Researcher: The binder covers a mostly helical, largely nonpolar surface, edged by arginines, on an Actinomycetota molybdopterin-guanine dinucleotide biosynthesis protein.

The target is: MNPLAEWTRLVCDELAVTDAVDMDEVTRQILVLTREVAHSVDRPAGPVTMYLIGLAAGRSADPAATTAASLATVREMVERWTPAE

The 92-residue starting minibinder is: SNLTAEDLVEMIPHPKVQKMAKAQLKAYEKAQQDPNFDFDDLVKILDDIDNDGDDDDDGDDIKIIKKLAVAAVKTRNPWVLYFFLAGLLTFS

A model of the two together, with the target as the first chain:
Amino acid sequence: MNPLAEWTRLVCDELAVTDAVDMDEVTRQILVLTREVAHSVDRPAGPVTMYLIGLAAGRSADPAATTAASLATVREMVERWTPAE
Amino acid sequence: SNLTAEDLVEMIPHPKVQKMAKAQLKAYEKAQQDPNFDFDDLVKILDDIDNDGDDDDDGDDIKIIKKLAVAAVKTRNPWVLYFFLAGLLTFS
Repeated sequence: MNPLAEWTRLVCDELAVTDAVDMDEVTRQILVLTREVAHSVDRPAGPVTMYLIGLAAGRSADPAATTAASLATVREMVERWTPAE
Repeated sequence: SNLTAEDLVEMIPHPKVQKMAKAQLKAYEKAQQDPNFDFDDLVKILDDIDNDGDDDDDGDDIKIIKKLAVAAVKTRNPWVLYFFLAGLLTFS
């Protein structure tokens, strides 16, 4: 068995697991989350939140993974959001 | 199928915001080719769009979008631009 071929296959498999997030699915989750933020917080908070998620992705060595984490974090924040009364 | 920034812009439902996004995307493309791009040119274009048209029911929200649109282009970062444009799809 060729060691280089084996190594290359193992590395590809490991990286593919790390990059499992489908960008079409990410776009769909962005649209759902933006709507939830706009309705739960304030209409312009949708674009503001997406701008900030874009900053986090753009600074990251792994933008797809960082985006998935950011979407999950913001979704939890929205669920806890209570308007000041 | 992958959506481009141009695809996102064409999907924006709010007419004034769509005009702003078109100007923003054009300015982004110019800024990527010109490190000395004058962002005041974009500010002026967006101000003209903001002041064009009827009563400003959305006025405060539009001013926030205008400021973020300029800030996004200043980053020269395609992730920032793309996500900001996607965020505008739900602004109606």

Modeller: Every structure and outcome here is computed rather than measured. The binder's fourth helix lies along target R43, P44, V48 and Y51, while its fifth reaches from target P63 past I30 and M50 to R35.

Researcher: What does F91L+S92A do at the binder's tail?

Modeller: Predicted binding is unchanged, so the starting design remains the running best. L91 keeps its contact with target R43 and adds P47, while position 92 loses its backbone hydrogen bond to R43. These may offset each other.

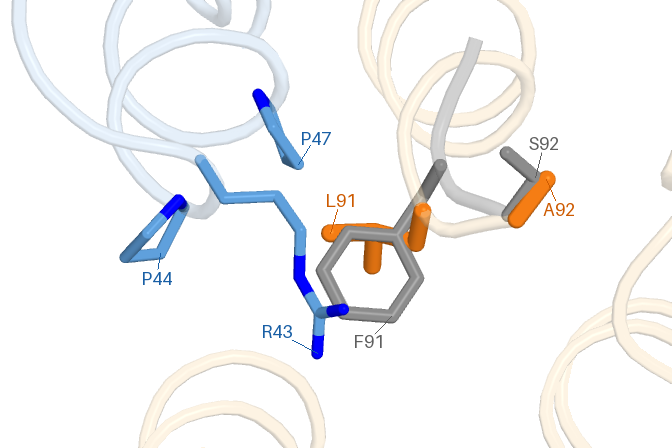
F91L+S92A near target R43, P44 and P47, with old side chains gray, new ones orange and target residues blue. Dashes in these pictures mark polar contacts in a single prediction; the description keeps to bonds found in a majority of the models.

Researcher: And D61Y+W79Q+F83L?

Modeller: Predicted binding is reduced. Y61 trades a salt bridge with target R43 for a hydrogen bond to D42. Q79 gives up tryptophan's packing against target A57, G58 and P63, and L83 falls short of G54 and T67. Any of these losses could matter.

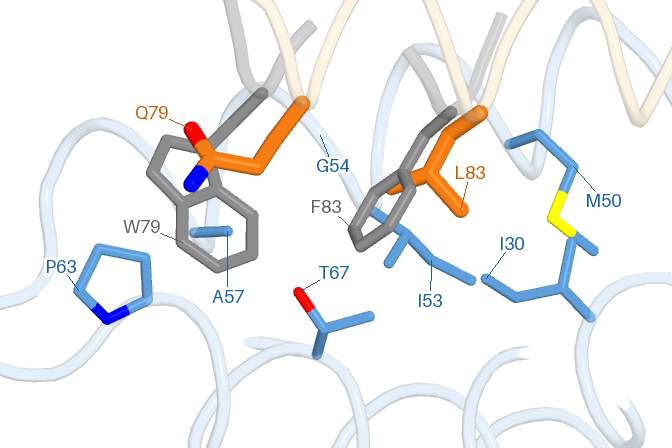
F83L and W79Q near target I30, M50, A57 and P63.

Researcher: How does S1L+A72R+L88I fare?

Modeller: It sharply reduces predicted binding, leaving no reliable pose. Binder A72 sat against target Y51, where a long, charged arginine may not fit, but L88 also touched target P47 and S1 grazed D24, so the cause is uncertain.

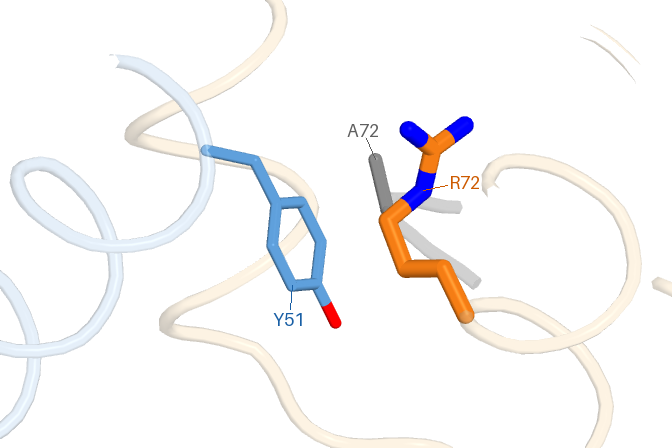
A72R laid onto the earlier pose, beside target Y51.

Researcher: What about F83Y+T90V?

Modeller: Predicted binding is greatly improved, making this the running best. Y83 keeps the ring's contacts with target I30, M50, I53, G54 and T67, and its hydroxyl adds a hydrogen bond to T67. V90 swaps a hydroxyl for a methyl, adding target L31 to T34 and R35. Both plausibly help.

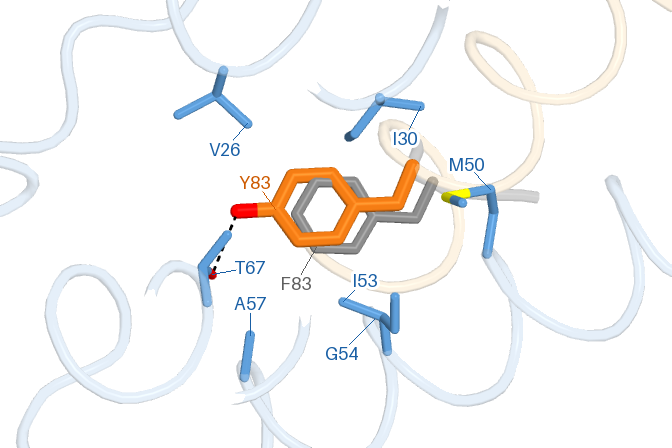
F83Y among target I30, M50, I53, G54 and T67.

Researcher: What happens with A72F+G87P?

Modeller: Predicted binding is much reduced, and no dependable pose emerges. Phenylalanine may crowd target Y51. Proline, replacing a glycine that skimmed target T34, P47 and M50, could distort the binder's fifth helix.

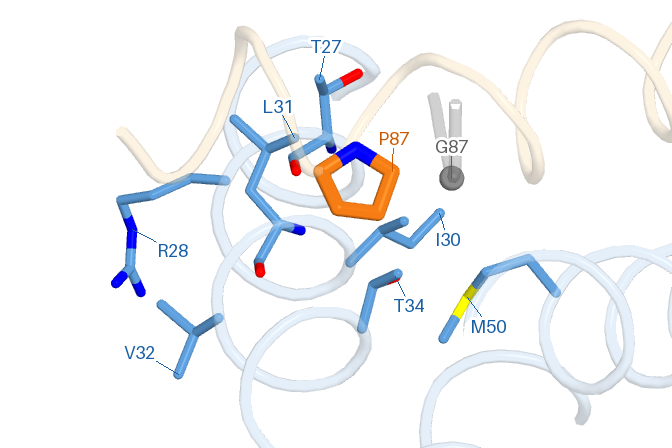
G87P laid onto the earlier pose, near target I30, T34 and M50.

Researcher: And D61W+A71V+W79M?

Modeller: This mutant's predicted binding is greatly reduced. W61 rests against target R43 and P44 but cannot form the salt bridge. V71 still meets target Y51, while M79 loses G58. Lost charge pairing and a missing ring probably outweigh small gains elsewhere.

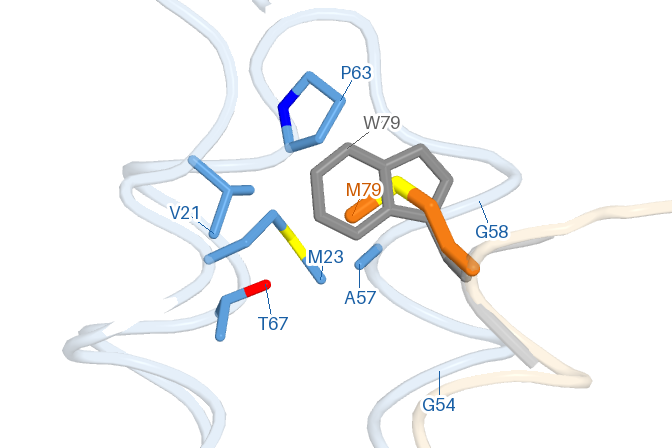
W79M near target A57, G58 and P63.

Researcher: What does W79K do alone?

Modeller: It reduces predicted binding. Lysine only brushes target G54, A57 and P63, and binder Y83 loses target M50. This patch of small residues seems to suit a broad ring better than a flexible, charged chain.

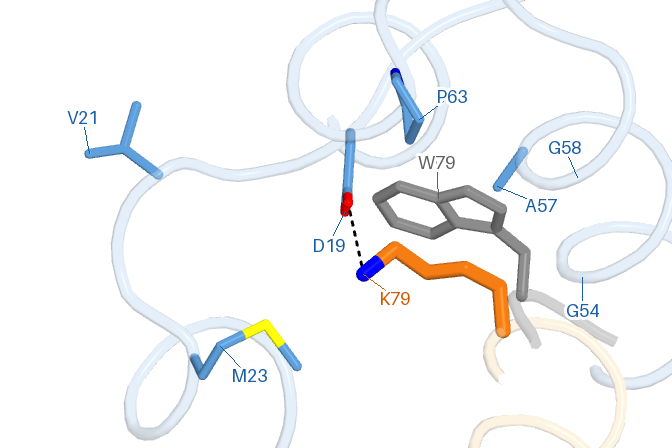
W79K near target G54, A57, G58 and P63.

Researcher: How about V90P+F91W?

Modeller: Predicted binding is unchanged, and the running best stands. P90 keeps target L31, T34 and R35, perhaps because proline disrupts little at a helix's end. W91 extends from target R43 to P44 and P47 without evident benefit.

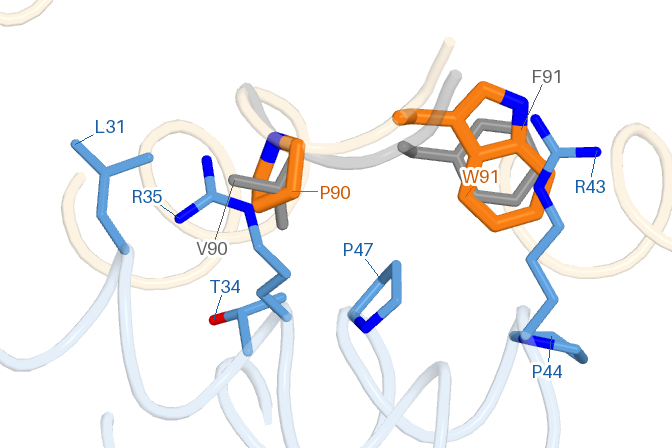
V90P+F91W near target L31, T34, R35, R43 and P47.

Researcher: And Y83D+F91E?

Modeller: There is a large reduction in predicted binding, with no trustworthy pose. Aspartate removes the ring and would put a charge among target I30, M50 and I53. That seems likelier to hurt than glutamate near target R43, though neither is isolated.

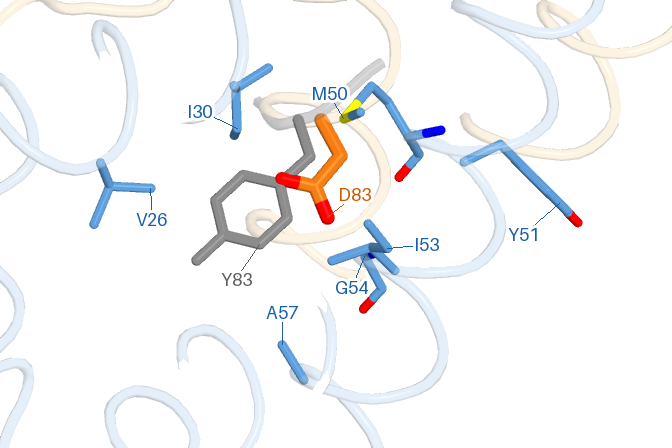
Y83D laid onto the earlier pose, among target I30, M50 and I53.

Researcher: What does G87I do?

Modeller: Predicted binding is steeply reduced by this single replacement, and the pose becomes uncertain. The gap facing target T34, P47 and M50 is probably too tight for a bulky, branched side chain.

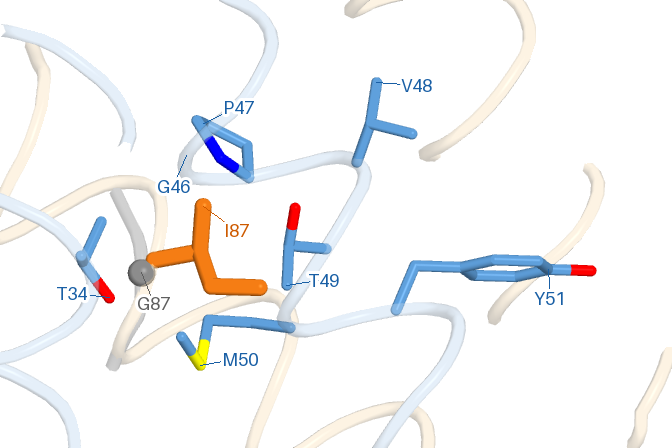
G87I laid onto the earlier pose, near target T34, P47 and M50.

Researcher: How does W79F+A86E+L88F fare?

Modeller: Predicted binding is much reduced, and the binder shifts. F79 still covers the tryptophan's patch, but E86 brings a charge against target T27 and nonpolar I30. F88 loses target P47, and binder L89 loses target L31. The latter two replacements look more suspect.

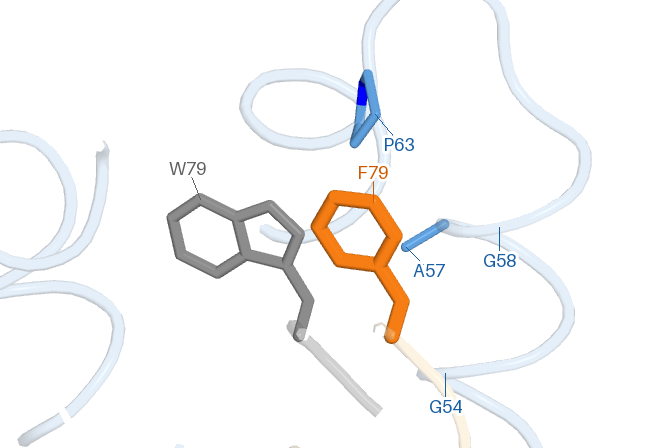
W79F near target G54, A57, G58 and P63, with the old binder laid onto the new pose.

Researcher: What about I12T+A86L+G87S?

Modeller: Predicted binding is improved, giving a new running best in a shifted pose. L86 packs against target T27, I30 and L31, where alanine hardly reached. S87 meets target T34, P47 and M50, apparently small enough for the gap. Binder T75 gains target Y51, though binder L88 leaves target P47. T12 makes no lasting contact, and the credit cannot be divided.

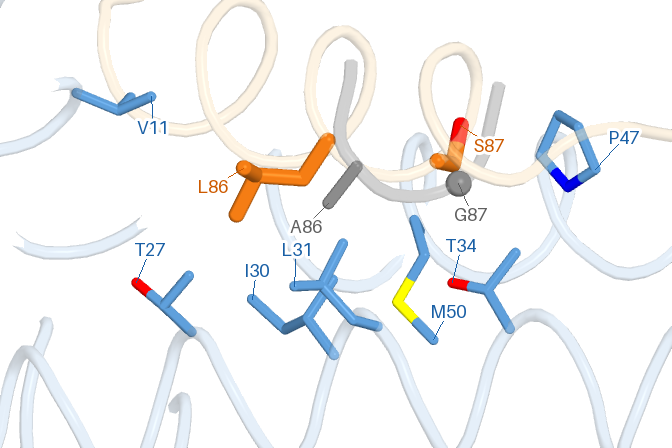
G87S and A86L near target T27, I30, T34 and M50, with the old binder laid onto the new pose.

Researcher: And L8A+W79Y+L86M?

Modeller: These leave predicted binding unchanged, so none is kept. The pose moves, but Y79 covers target G54, A57, G58 and P63 as tryptophan did, suggesting another ring can serve. M86 retains only target T27, and position 8 stays off the interface.

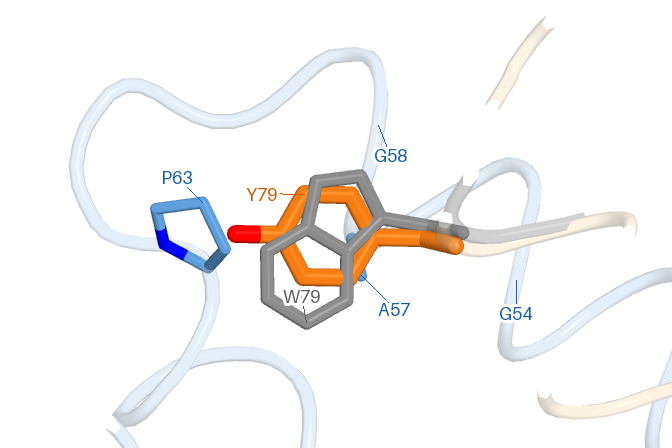
W79Y near target G54, A57, G58 and P63.

Researcher: What does A5F do?

Modeller: It improves predicted binding and joins the running best. The contacts don't explain why: neither residue in the binder's first helix steadily touches the target, and binder W79 even loses target G54.

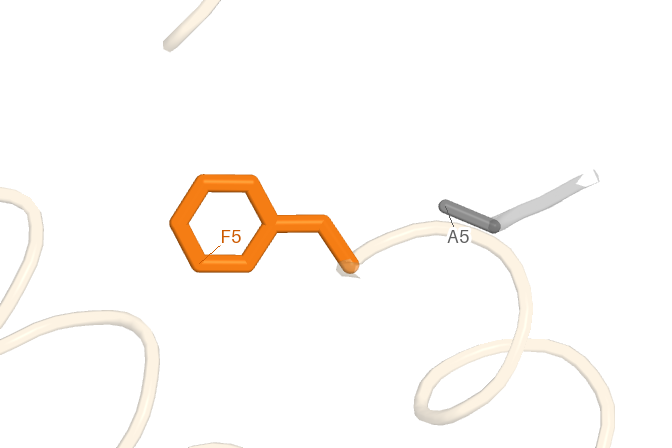
A5F, with the old binder laid onto the new pose and no target residue close enough to draw.

Researcher: How about L68E?

Modeller: Predicted binding is unchanged, and leucine stays. Glutamate loses target P47 but still lies against V48 and Y51, perhaps through its methylene groups, with the charge facing solvent.

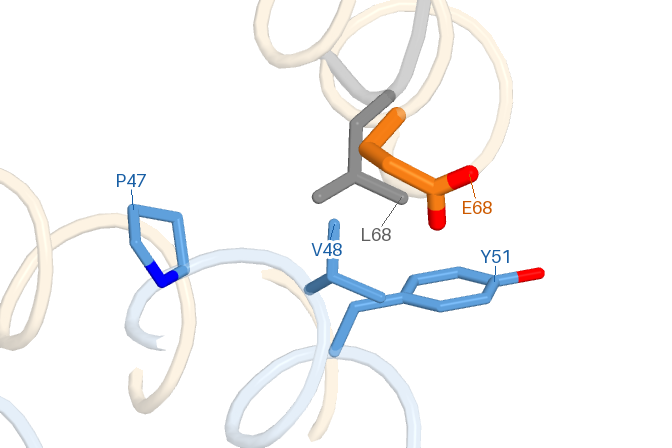
L68E near target P47, V48 and Y51.

Researcher: And D58K+I65E+A71S?

Modeller: Predicted binding is heavily reduced, and the binder repositions. K58 reverses the charge and loses the salt bridge to target R43, while E65 abandons isoleucine's packing on target P44 and P47. S71 gains a hydrogen bond to target Y51, apparently too little to compensate.

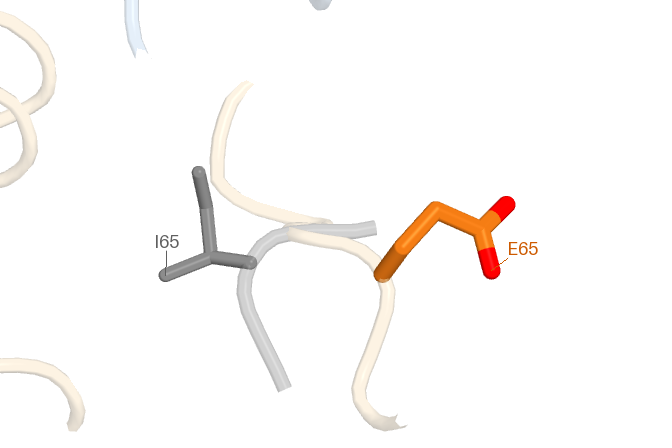
I65E, with the old binder laid onto the new pose and no target residue close enough to draw.

Researcher: What happens with F84Y?

Modeller: Predicted binding is unchanged, so phenylalanine remains. Either ring rests on target P47, and unlike at binder position 83, the hydroxyl finds no partner on the target.

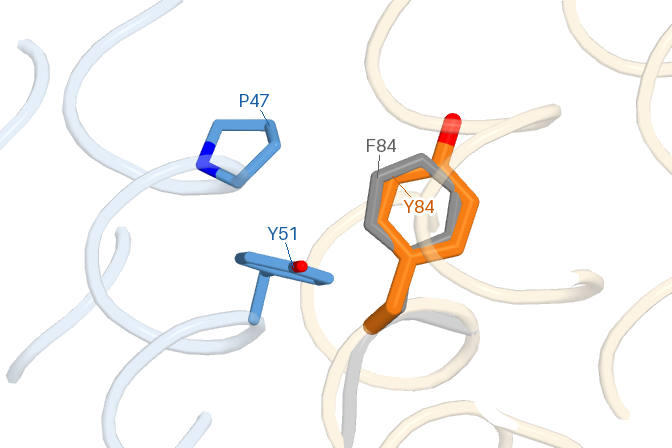
F84Y near target P47 and Y51.

Researcher: And L68I+F84Y?

Modeller: Again predicted binding is unchanged, and the running best holds. I68 keeps target V48 and Y51 but loses P47, which Y84 still touches. Both positions appear tolerant.

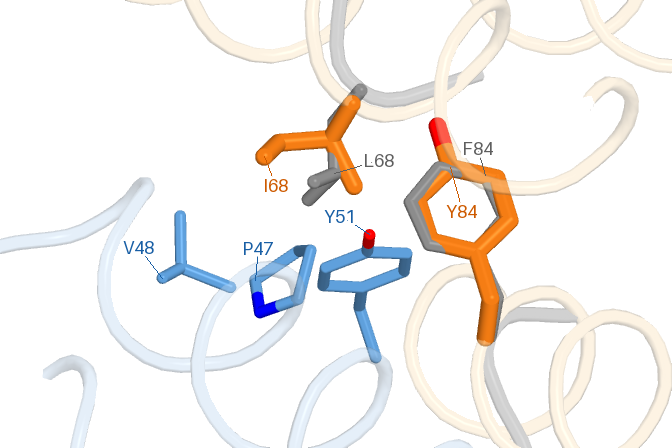
L68I+F84Y near target P47, V48 and Y51.

Researcher: Which design comes out best overall?

Modeller: The one carrying A5F+I12T+F83Y+A86L+G87S+V90 in place of T90, whose predicted binding is greatly improved over the start.

Its sequence is: SNLTFEDLVEMTPHPKVQKMAKAQLKAYEKAQQDPNFDFDDLVKILDDIDNDGDDDDDGDDIKIIKKLAVAAVKTRNPWVLYYFLLSLLVFS

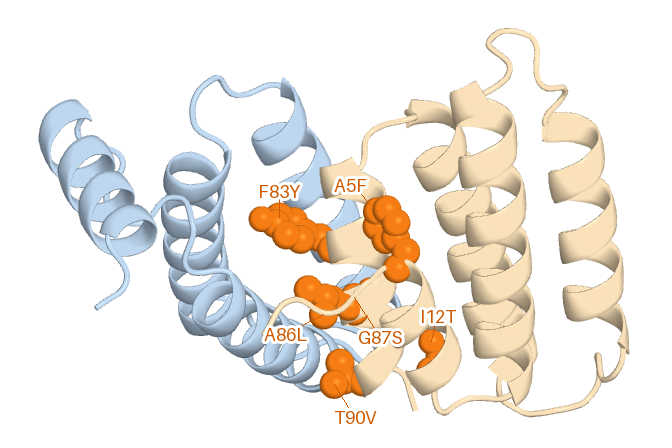
The final complex, with the target pale blue, the binder pale orange and side chains that differ from the start as orange spheres.

Researcher: What does this target want from a binder?

Modeller: The predictions favor an interface centered on the binder's fifth helix. Tyrosine at 83 packs among target I30, M50 and I53 and hydrogen bonds to T67. An aromatic ring at 79 covers target A57, G58 and P63. Nonpolar residues at 86 and 90 line the target helix from T27 to R35, and 87 needs something small, such as serine.

On the fourth helix, they favor keeping D58 and D61 paired with target R43, I65 against target P44 and P47, and alanines at 71 and 72 beside target Y51, though that evidence comes from combined replacements. Binder positions 68, 84 and 91 allow some variety, and phenylalanine at 5 is favored for unclear reasons. The clearest things to avoid are lysine at 79 and bulk at 87. Charges at 83 or 86 and proline in the middle of the fifth helix also look unfavorable.